# Mutating a minibinder against the TIR domain of TIR2

The binder covers a patch where strands, loops and part of a helix meet on the TIR domain of the putative cyclic ADP-D-ribose synthase TIR2 from Cytobacillus dafuensis. This surface mixes aromatic and aliphatic side chains with polar groups that can form hydrogen bonds.

Target sequence: KVYDVFISHSYKDSSVIKKIIKAFNKLSISIYCDWTSDSDFLKRELVSEYTKVVLKKRIEQSKNIVFVKTDNSLESHWVRFELDYSRELGKTLFCINLSDEAEGECNVLQFDVKNETISWTTGLVK

Starting minibinder, 73 residues: MSESDLKGMSIEDLKREMRRLFPGYEDDPEMRKVYDQFKEVEELYKNGANPSSIKIMLKFSLSEMARLIEKRQ

Folding the sequences together gives this model.
Amino acid sequence: KVYDVFISHSYKDSSVIKKIIKAFNKLSISIYCDWTSDSDFLKRELVSEYTKVVLKKRIEQSKNIVFVKTDNSLESHWVRFELDYSRELGKTLFCINLSDEAEGECNVLQFDVKNETISWTTGLVK
Amino acid sequence: MSESDLKGMSIEDLKREMRRLFPGYEDDPEMRKVYDQFKEVEELYKNGANPSSIKIMLKFSLSEMARLIEKRQ
Repeated sequence: KVYDVFISHSYKDSSVIKKIIKAFNKLSISIYCDWTSDSDFLKRELVSEYTKVVLKKRIEQSKNIVFVKTDNSLESHWVRFELDYSRELGKTLFCINLSDEAEGECNVLQFDVKNETISWTTGLVK
Repeated sequence: MSESDLKGMSIEDLKREMRRLFPGYEDDPEMRKVYDQFKEVEELYKNGANPSSIKIMLKFSLSEMARLIEKRQ
């Protein structure tokens, strides 16, 4: 299977992630969201070679990566692993910044929490 | 005009439709933003940028255009 987007996120952000997934689904953008497919405690609390193999495969199957940047995801070892592998493969990386930290070096998407819509501005680097 | 109607249009047709529906678009920040997004997507496609990334960016722009059409009256 091929996905339009792999969402890299912290399981602790489930409420906002579900809204973002809904926004993507409304536009028929297919997604892989890993915390819904595997046991949360294995993926978030323990590092295993089996989990790494699964995540690498799903990233390979995804055309784009979306990093949902929150205080939680910035502290996540799994998110770091996912982003490192995505960069290694040269995947296009988009960010949705929901943290207090300044925007990083990524293609920024804006998520309007009130209207539950995703947008972007011209001049983004792909 | 619905979002599904817009999905069948080329970028050139979308730009033409923006000009037709919103003749003052250059002075309206929301309309100009969407028009400029179509221009950027068109350039990125011509320059060989990742087609799947362009596709999802275009989907966001189409959604916004549909919203603006719904609001203009």

The binder's helix 2 lies against target W120 and the loop that follows it. Helix 3 also reaches W120, covers the target's hydrophobic L27, I29, F94, L109 and I118, and meets a polar area around target K63, N64 and T92.

All structures and outcomes here come from computed predictions, compared with one another, and none is measured. Each trial mutates the best design so far, called the parent, and is judged against it.

## Trial 1: E3K

With E3K, a charge reversal in a binder loop, the design ranks about level with the parent. E3 only grazes target L27, and lysine finds no lasting contact, so there is probably little to gain or lose. The mutation is dropped.

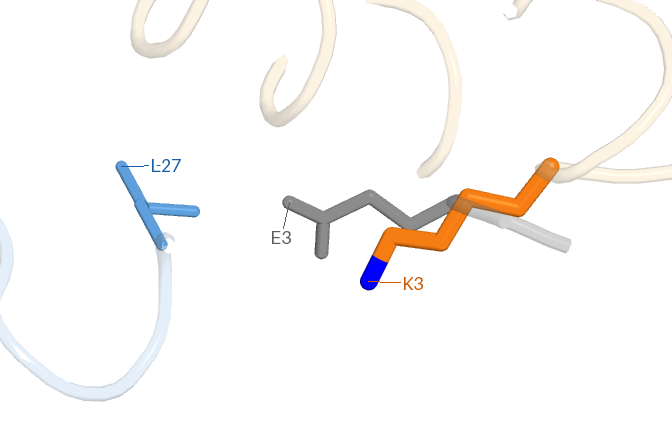
E3K beside target L27, with the old side chain in gray, the new one in orange and target residues in blue. Here and below, any dashes link polar atoms that lie close in one sampled model; only those that persist from model to model count as bonds in the text.

## Trial 2: Q37R

Q37R, in helix 2, ranks far lower. The parent's glutamine rests against target W120 and hydrogen bonds to its backbone. With arginine, the binder cannot be placed reliably, leaving no new contacts to inspect. A longer, charged side chain may not fit so close to the tryptophan. Q37 stays.

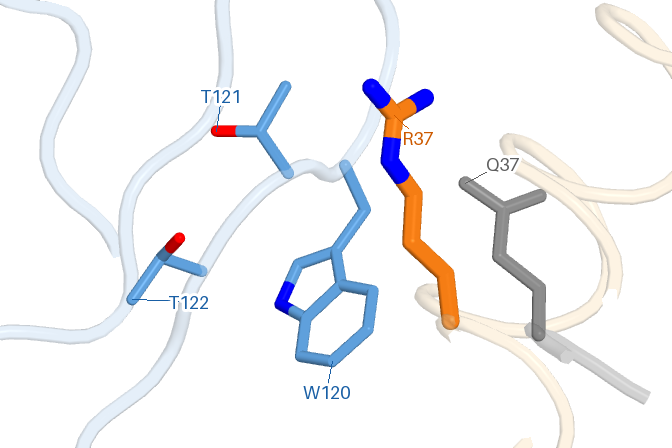
Q37R with target W120, T121 and T122.

## Trial 3: D36N, E40S and M57I

Combining D36N and E40S in helix 2 with M57I in helix 3 weakens the modelled interaction. Binder position 36 loses a faint touch on target T122. S40 still meets target W120 and T122 but lacks glutamate's hydrogen bond to the G123 backbone. I57 keeps contact with target F94 and W120 and adds V125, while its backbone bond to W120 disappears.

Binder Q37, S52 and K59 also lose hydrogen bonds, which new packing by L44 and A49 apparently cannot offset. No single mutation can be blamed, and the set is discarded.

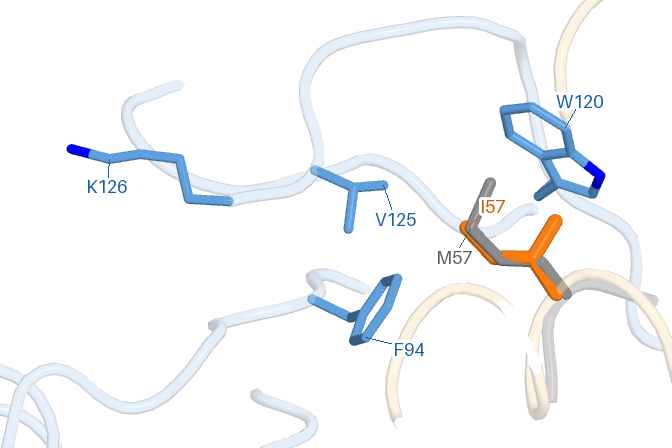
M57I with target F94, W120, V125 and K126.

## Trial 4: K59R

The modelled interaction gets much weaker with K59R in helix 3. Lysine lies along target I29 and hydrogen bonds to the backbone of L27 and S28, whereas the arginine design has no dependable placement. Both residues are positive, which suggests that lysine's shape and compact amino tip matter beyond its charge. The parent is retained.

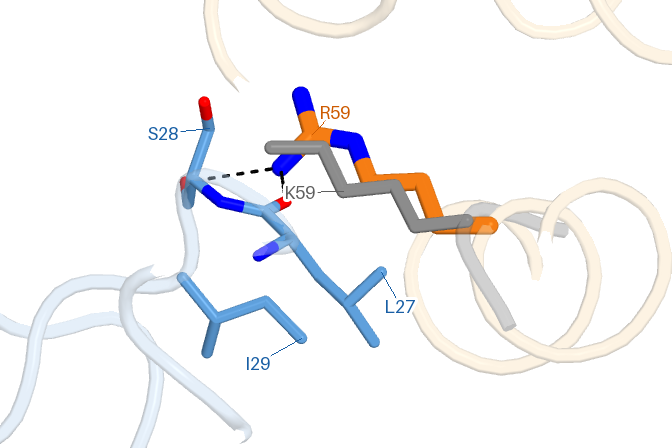
K59R with target L27, S28 and I29.

## Trial 5: K33Q

K33Q, in helix 2, leaves the ranking essentially unchanged. Lysine skims target S119, W120 and T121, and glutamine is similarly loose against W120 and T122. Binder D36 settles against target T122 without evident benefit. Position 33 looks peripheral, and the mutation is not kept.

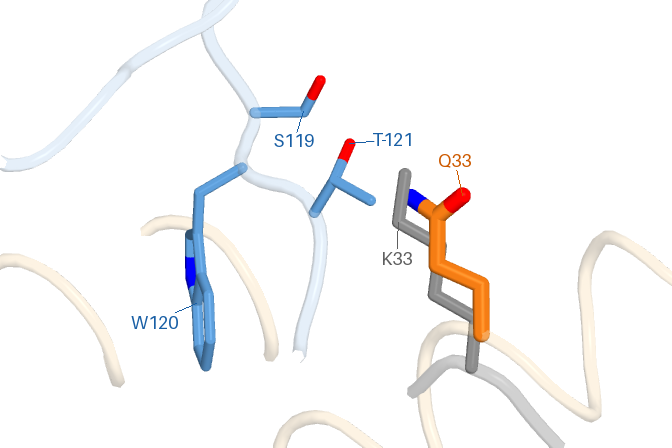
K33Q with target S119, W120 and T121.

## Trial 6: N50D

After N50D, in the loop before helix 3, the modelled interaction holds steady. Asparagine's hydrogen bond to target T92 gives way to glancing contacts with K63, N64 and T92. Meanwhile binder K55 forms a salt bridge with target D4, and binder L44 and S53 gain packing. These changes may cancel out, and the parent stands.

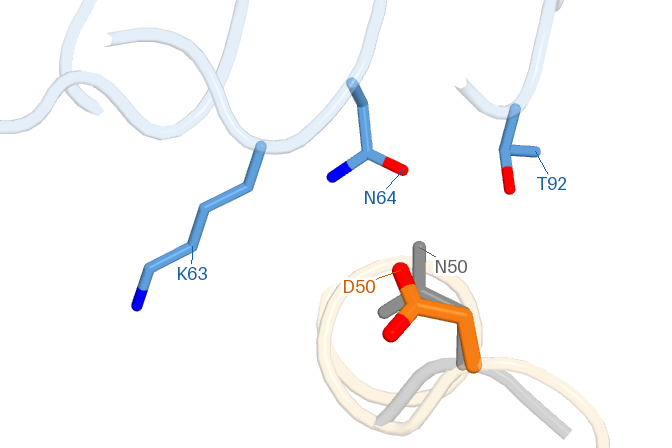
N50D with target K63, N64 and T92.

## Trial 7: E40I, N50H and M57L

The design carrying E40I in helix 2, N50H in the loop and M57L in helix 3 ranks far below the parent. The original residues hydrogen bond to target G123, T92 and W120, respectively. The mutant yields no trustworthy arrangement, so contacts cannot show which mutation does the damage. All three are set aside.

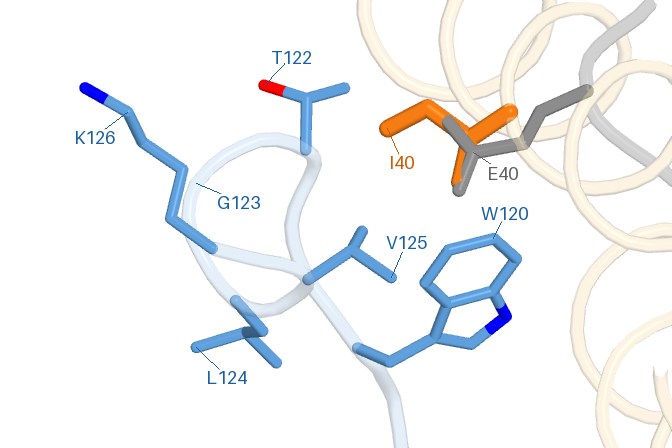
E40I with target W120 and T122 through K126.

## Trial 8: K33T, D36N and K59M

Together, K33T and D36N in helix 2 and K59M in helix 3 greatly weaken the modelled interaction. The binder's position becomes uncertain. In the parent, K33 and D36 hardly reach the target, while K59 donates hydrogen bonds that a methionine side chain cannot. That makes K59M the likeliest cause, in keeping with K59R, although this trial does not isolate it. None is carried forward.

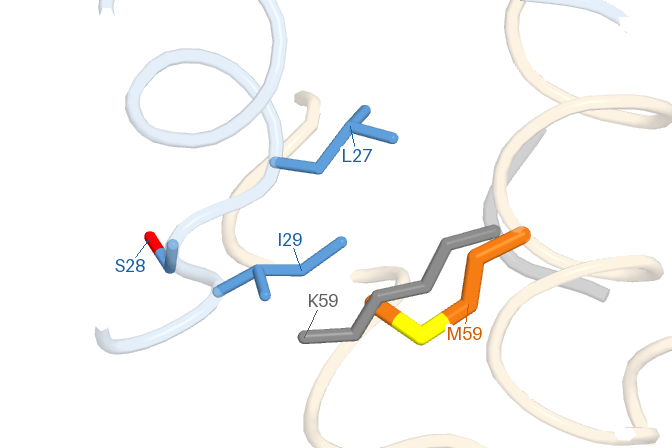
K59M with target L27, S28 and I29.

## Trial 9: N50Y

The loop mutation N50Y ranks lower. Tyrosine gives up the hydrogen bond to target T92 and only brushes G90 and T92. Binder E3 gains contacts with target K26 and S28, but binder Q37 loses its bond to target W120, and binder E40 and S53 lose packing on the target's aromatic rings. Since aspartate is tolerated here, tyrosine's bulk may be disturbing how the binder sits. N50 stays.

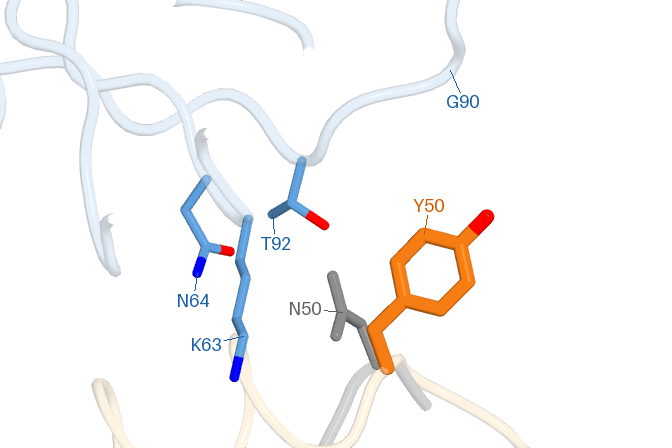
N50Y with target K63, N64, G90 and T92.

## Trial 10: E40V

E40V, in helix 2, makes the modelled interaction weaker. Valine preserves contact with target W120 and T122, but its side chain cannot hydrogen bond to the G123 backbone. That loss plausibly outweighs new packing between binder S53 and target T92. The mutation is rejected.

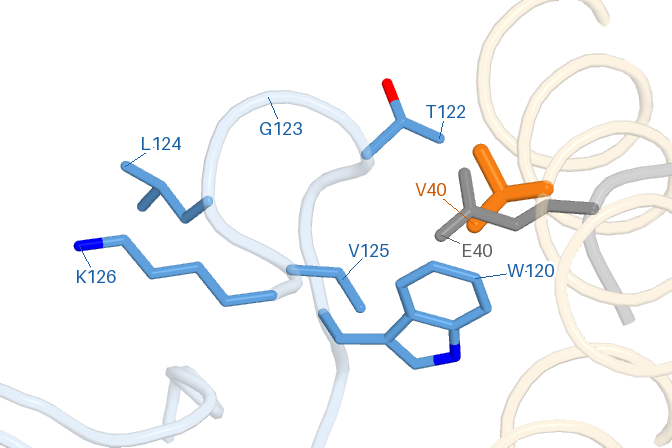
E40V with target W120 and T122 through K126.

## Trial 11: E40W

With E40W at the same helix position, the design ranks lower. Tryptophan covers target W120, T122 and G123, and binder L44, S53 and M57 add packing. However, the bond to target G123 is gone, as are those from binder S52 to target N64 and binder K59 to target L27. Small and large hydrophobic replacements both fall short, suggesting that this target loop favors a polar partner. The starting design remains the parent.

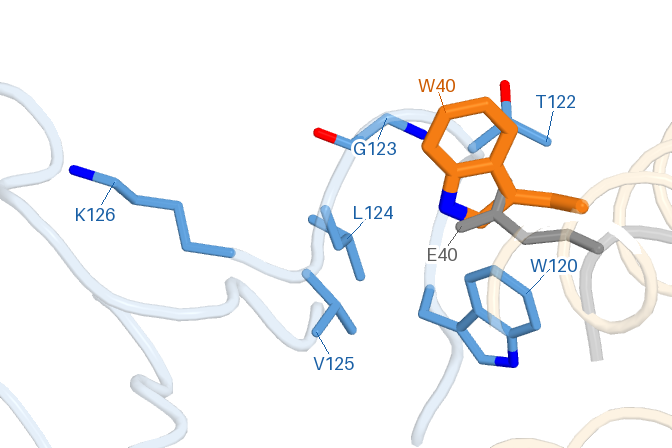
E40W with target W120 and T122 through K126.

## Trial 12: F60I

F60I, in helix 3, ranks higher. Phenylalanine touches target F24, L27, I29, L109, I118 and W120, while the smaller, branched isoleucine concentrates on the strand residues I118, S119 and W120. Binder K59 loses its bond to target L27, and binder K55 approaches the like-charged target K63.

These contacts do not explain the gain, though isoleucine may let the helix sit more comfortably. The F60I design becomes the parent.

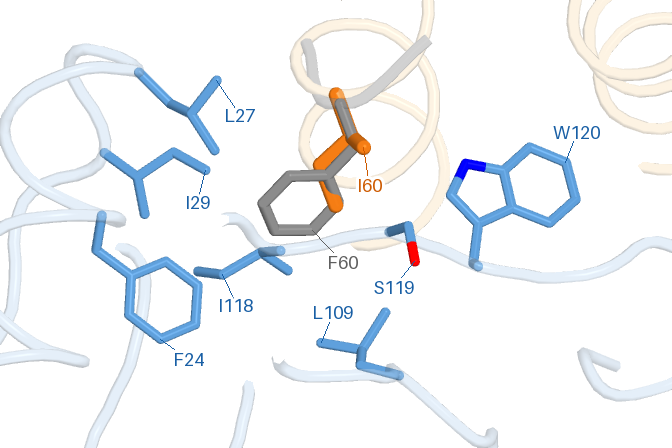
F60I with target F24, L27, I29, L109, I118, S119 and W120.

## Trial 13: M57I

Adding M57I, about a turn away on helix 3, strengthens the modelled interaction. Isoleucine keeps methionine's backbone hydrogen bond to target W120 and its packing against W120 and V125, but leaves F94. Binder L44 now reaches target V125.

A less flexible hydrophobic side chain may suit this spot. The same mutation is part of the lower-ranking trial 3, where its companions or the presence of F60 could mask a benefit. The parent now carries F60I and M57I.

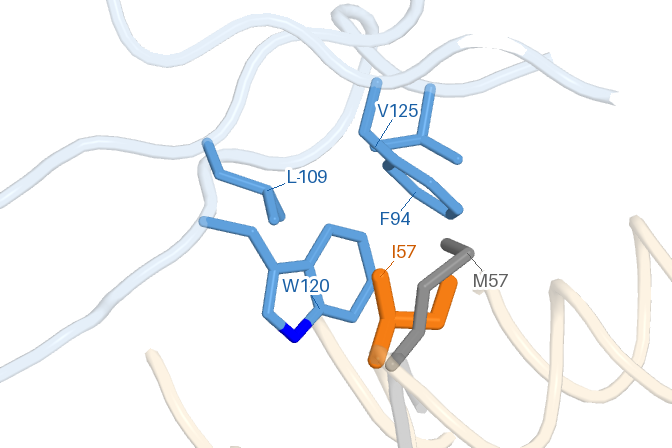
M57I with target F94, L109, W120 and V125.

## Trial 14: N50S

N50S, in the loop, ranks about the same as the parent. Serine trades the hydrogen bond to target T92 for a faint touch. Binder S53 loses its bonds to target N64 and T92, while binder I57 gains contact with target F94. As with aspartate, a small residue seems acceptable here, but the mutation is not adopted.

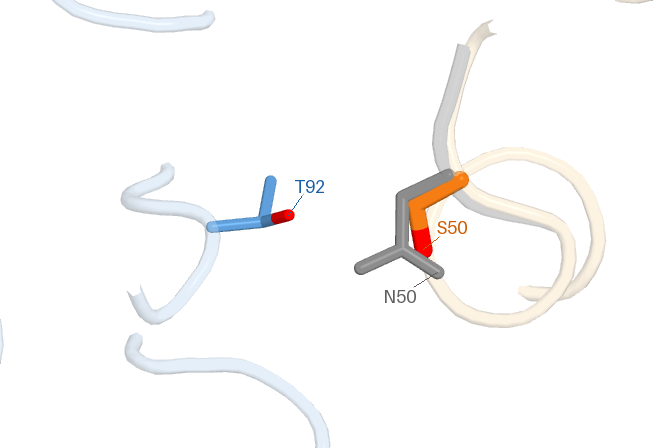
N50S with target T92.

## Trial 15: E40S, L44Q and N50P

With E40S and L44Q in helix 2 and N50P in the loop, the design ranks slightly higher. S40 has no stable contact, giving up target W120, T122 and G123. Where L44 leans on target V125 and K126, Q44 hydrogen bonds to the backbone of G123 and V125 and lies against L124 and V125. P50 loses the bond to target T92 and only skims T92 and V125.

The binder shifts, bringing its E3 against target K26 and S28 at the cost of hydrogen bonds from binder S52, I57 and S61. Q44 may take over E40's role at the target backbone, but the mutations are not tested separately here. All three are kept.

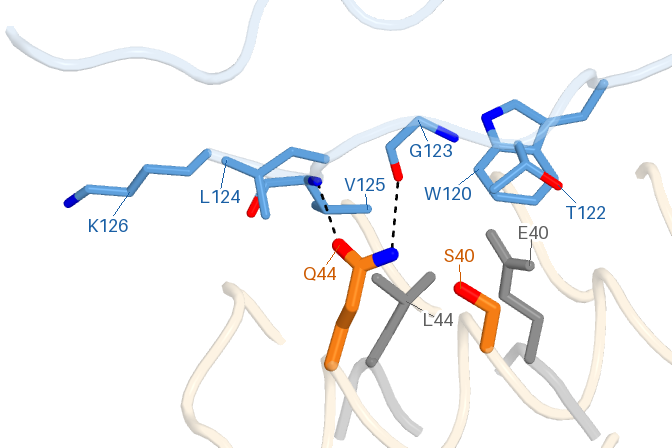
L44Q and E40S with target W120 and T122 through K126.

## The resulting design

The best design carries E40S, L44Q, N50P, M57I and F60I. It ranks far higher than the start, and its interface is predicted with confidence.

Final sequence: MSESDLKGMSIEDLKREMRRLFPGYEDDPEMRKVYDQFKSVEEQYKNGAPPSSIKIILKISLSEMARLIEKRQ

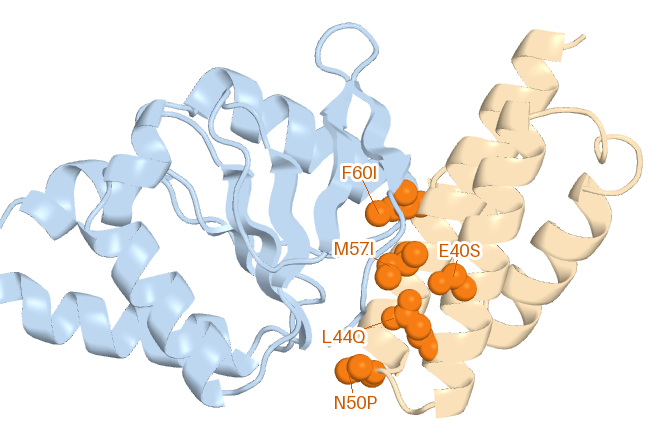
The whole final complex, with the target in pale blue, the binder in pale orange and side chains that differ from the start as orange spheres.

## What this target wants from a binder

The predictions favor branched hydrophobic residues on helix 3, with isoleucine at binder positions 57 and 60 joining I56 to cover target F94, L109, I118 and W120. From helix 2, Q37 and V41 also press against W120.

Around this core, they favor hydrogen bonds to the target backbone: binder K59 to target S28, and a polar partner for target G123, either E40 or, in the final combination, Q44. The final model also links binder S52 and S53 to target N64, and binder R67 to the backbone of target I118, though these positions are untested.

The predictions argue against arginine at binder position 37 or 59, hydrophobic replacements for E40 and tyrosine at position 50, where small residues are tolerated. Extra packing alone does not reliably strengthen the modelled interaction.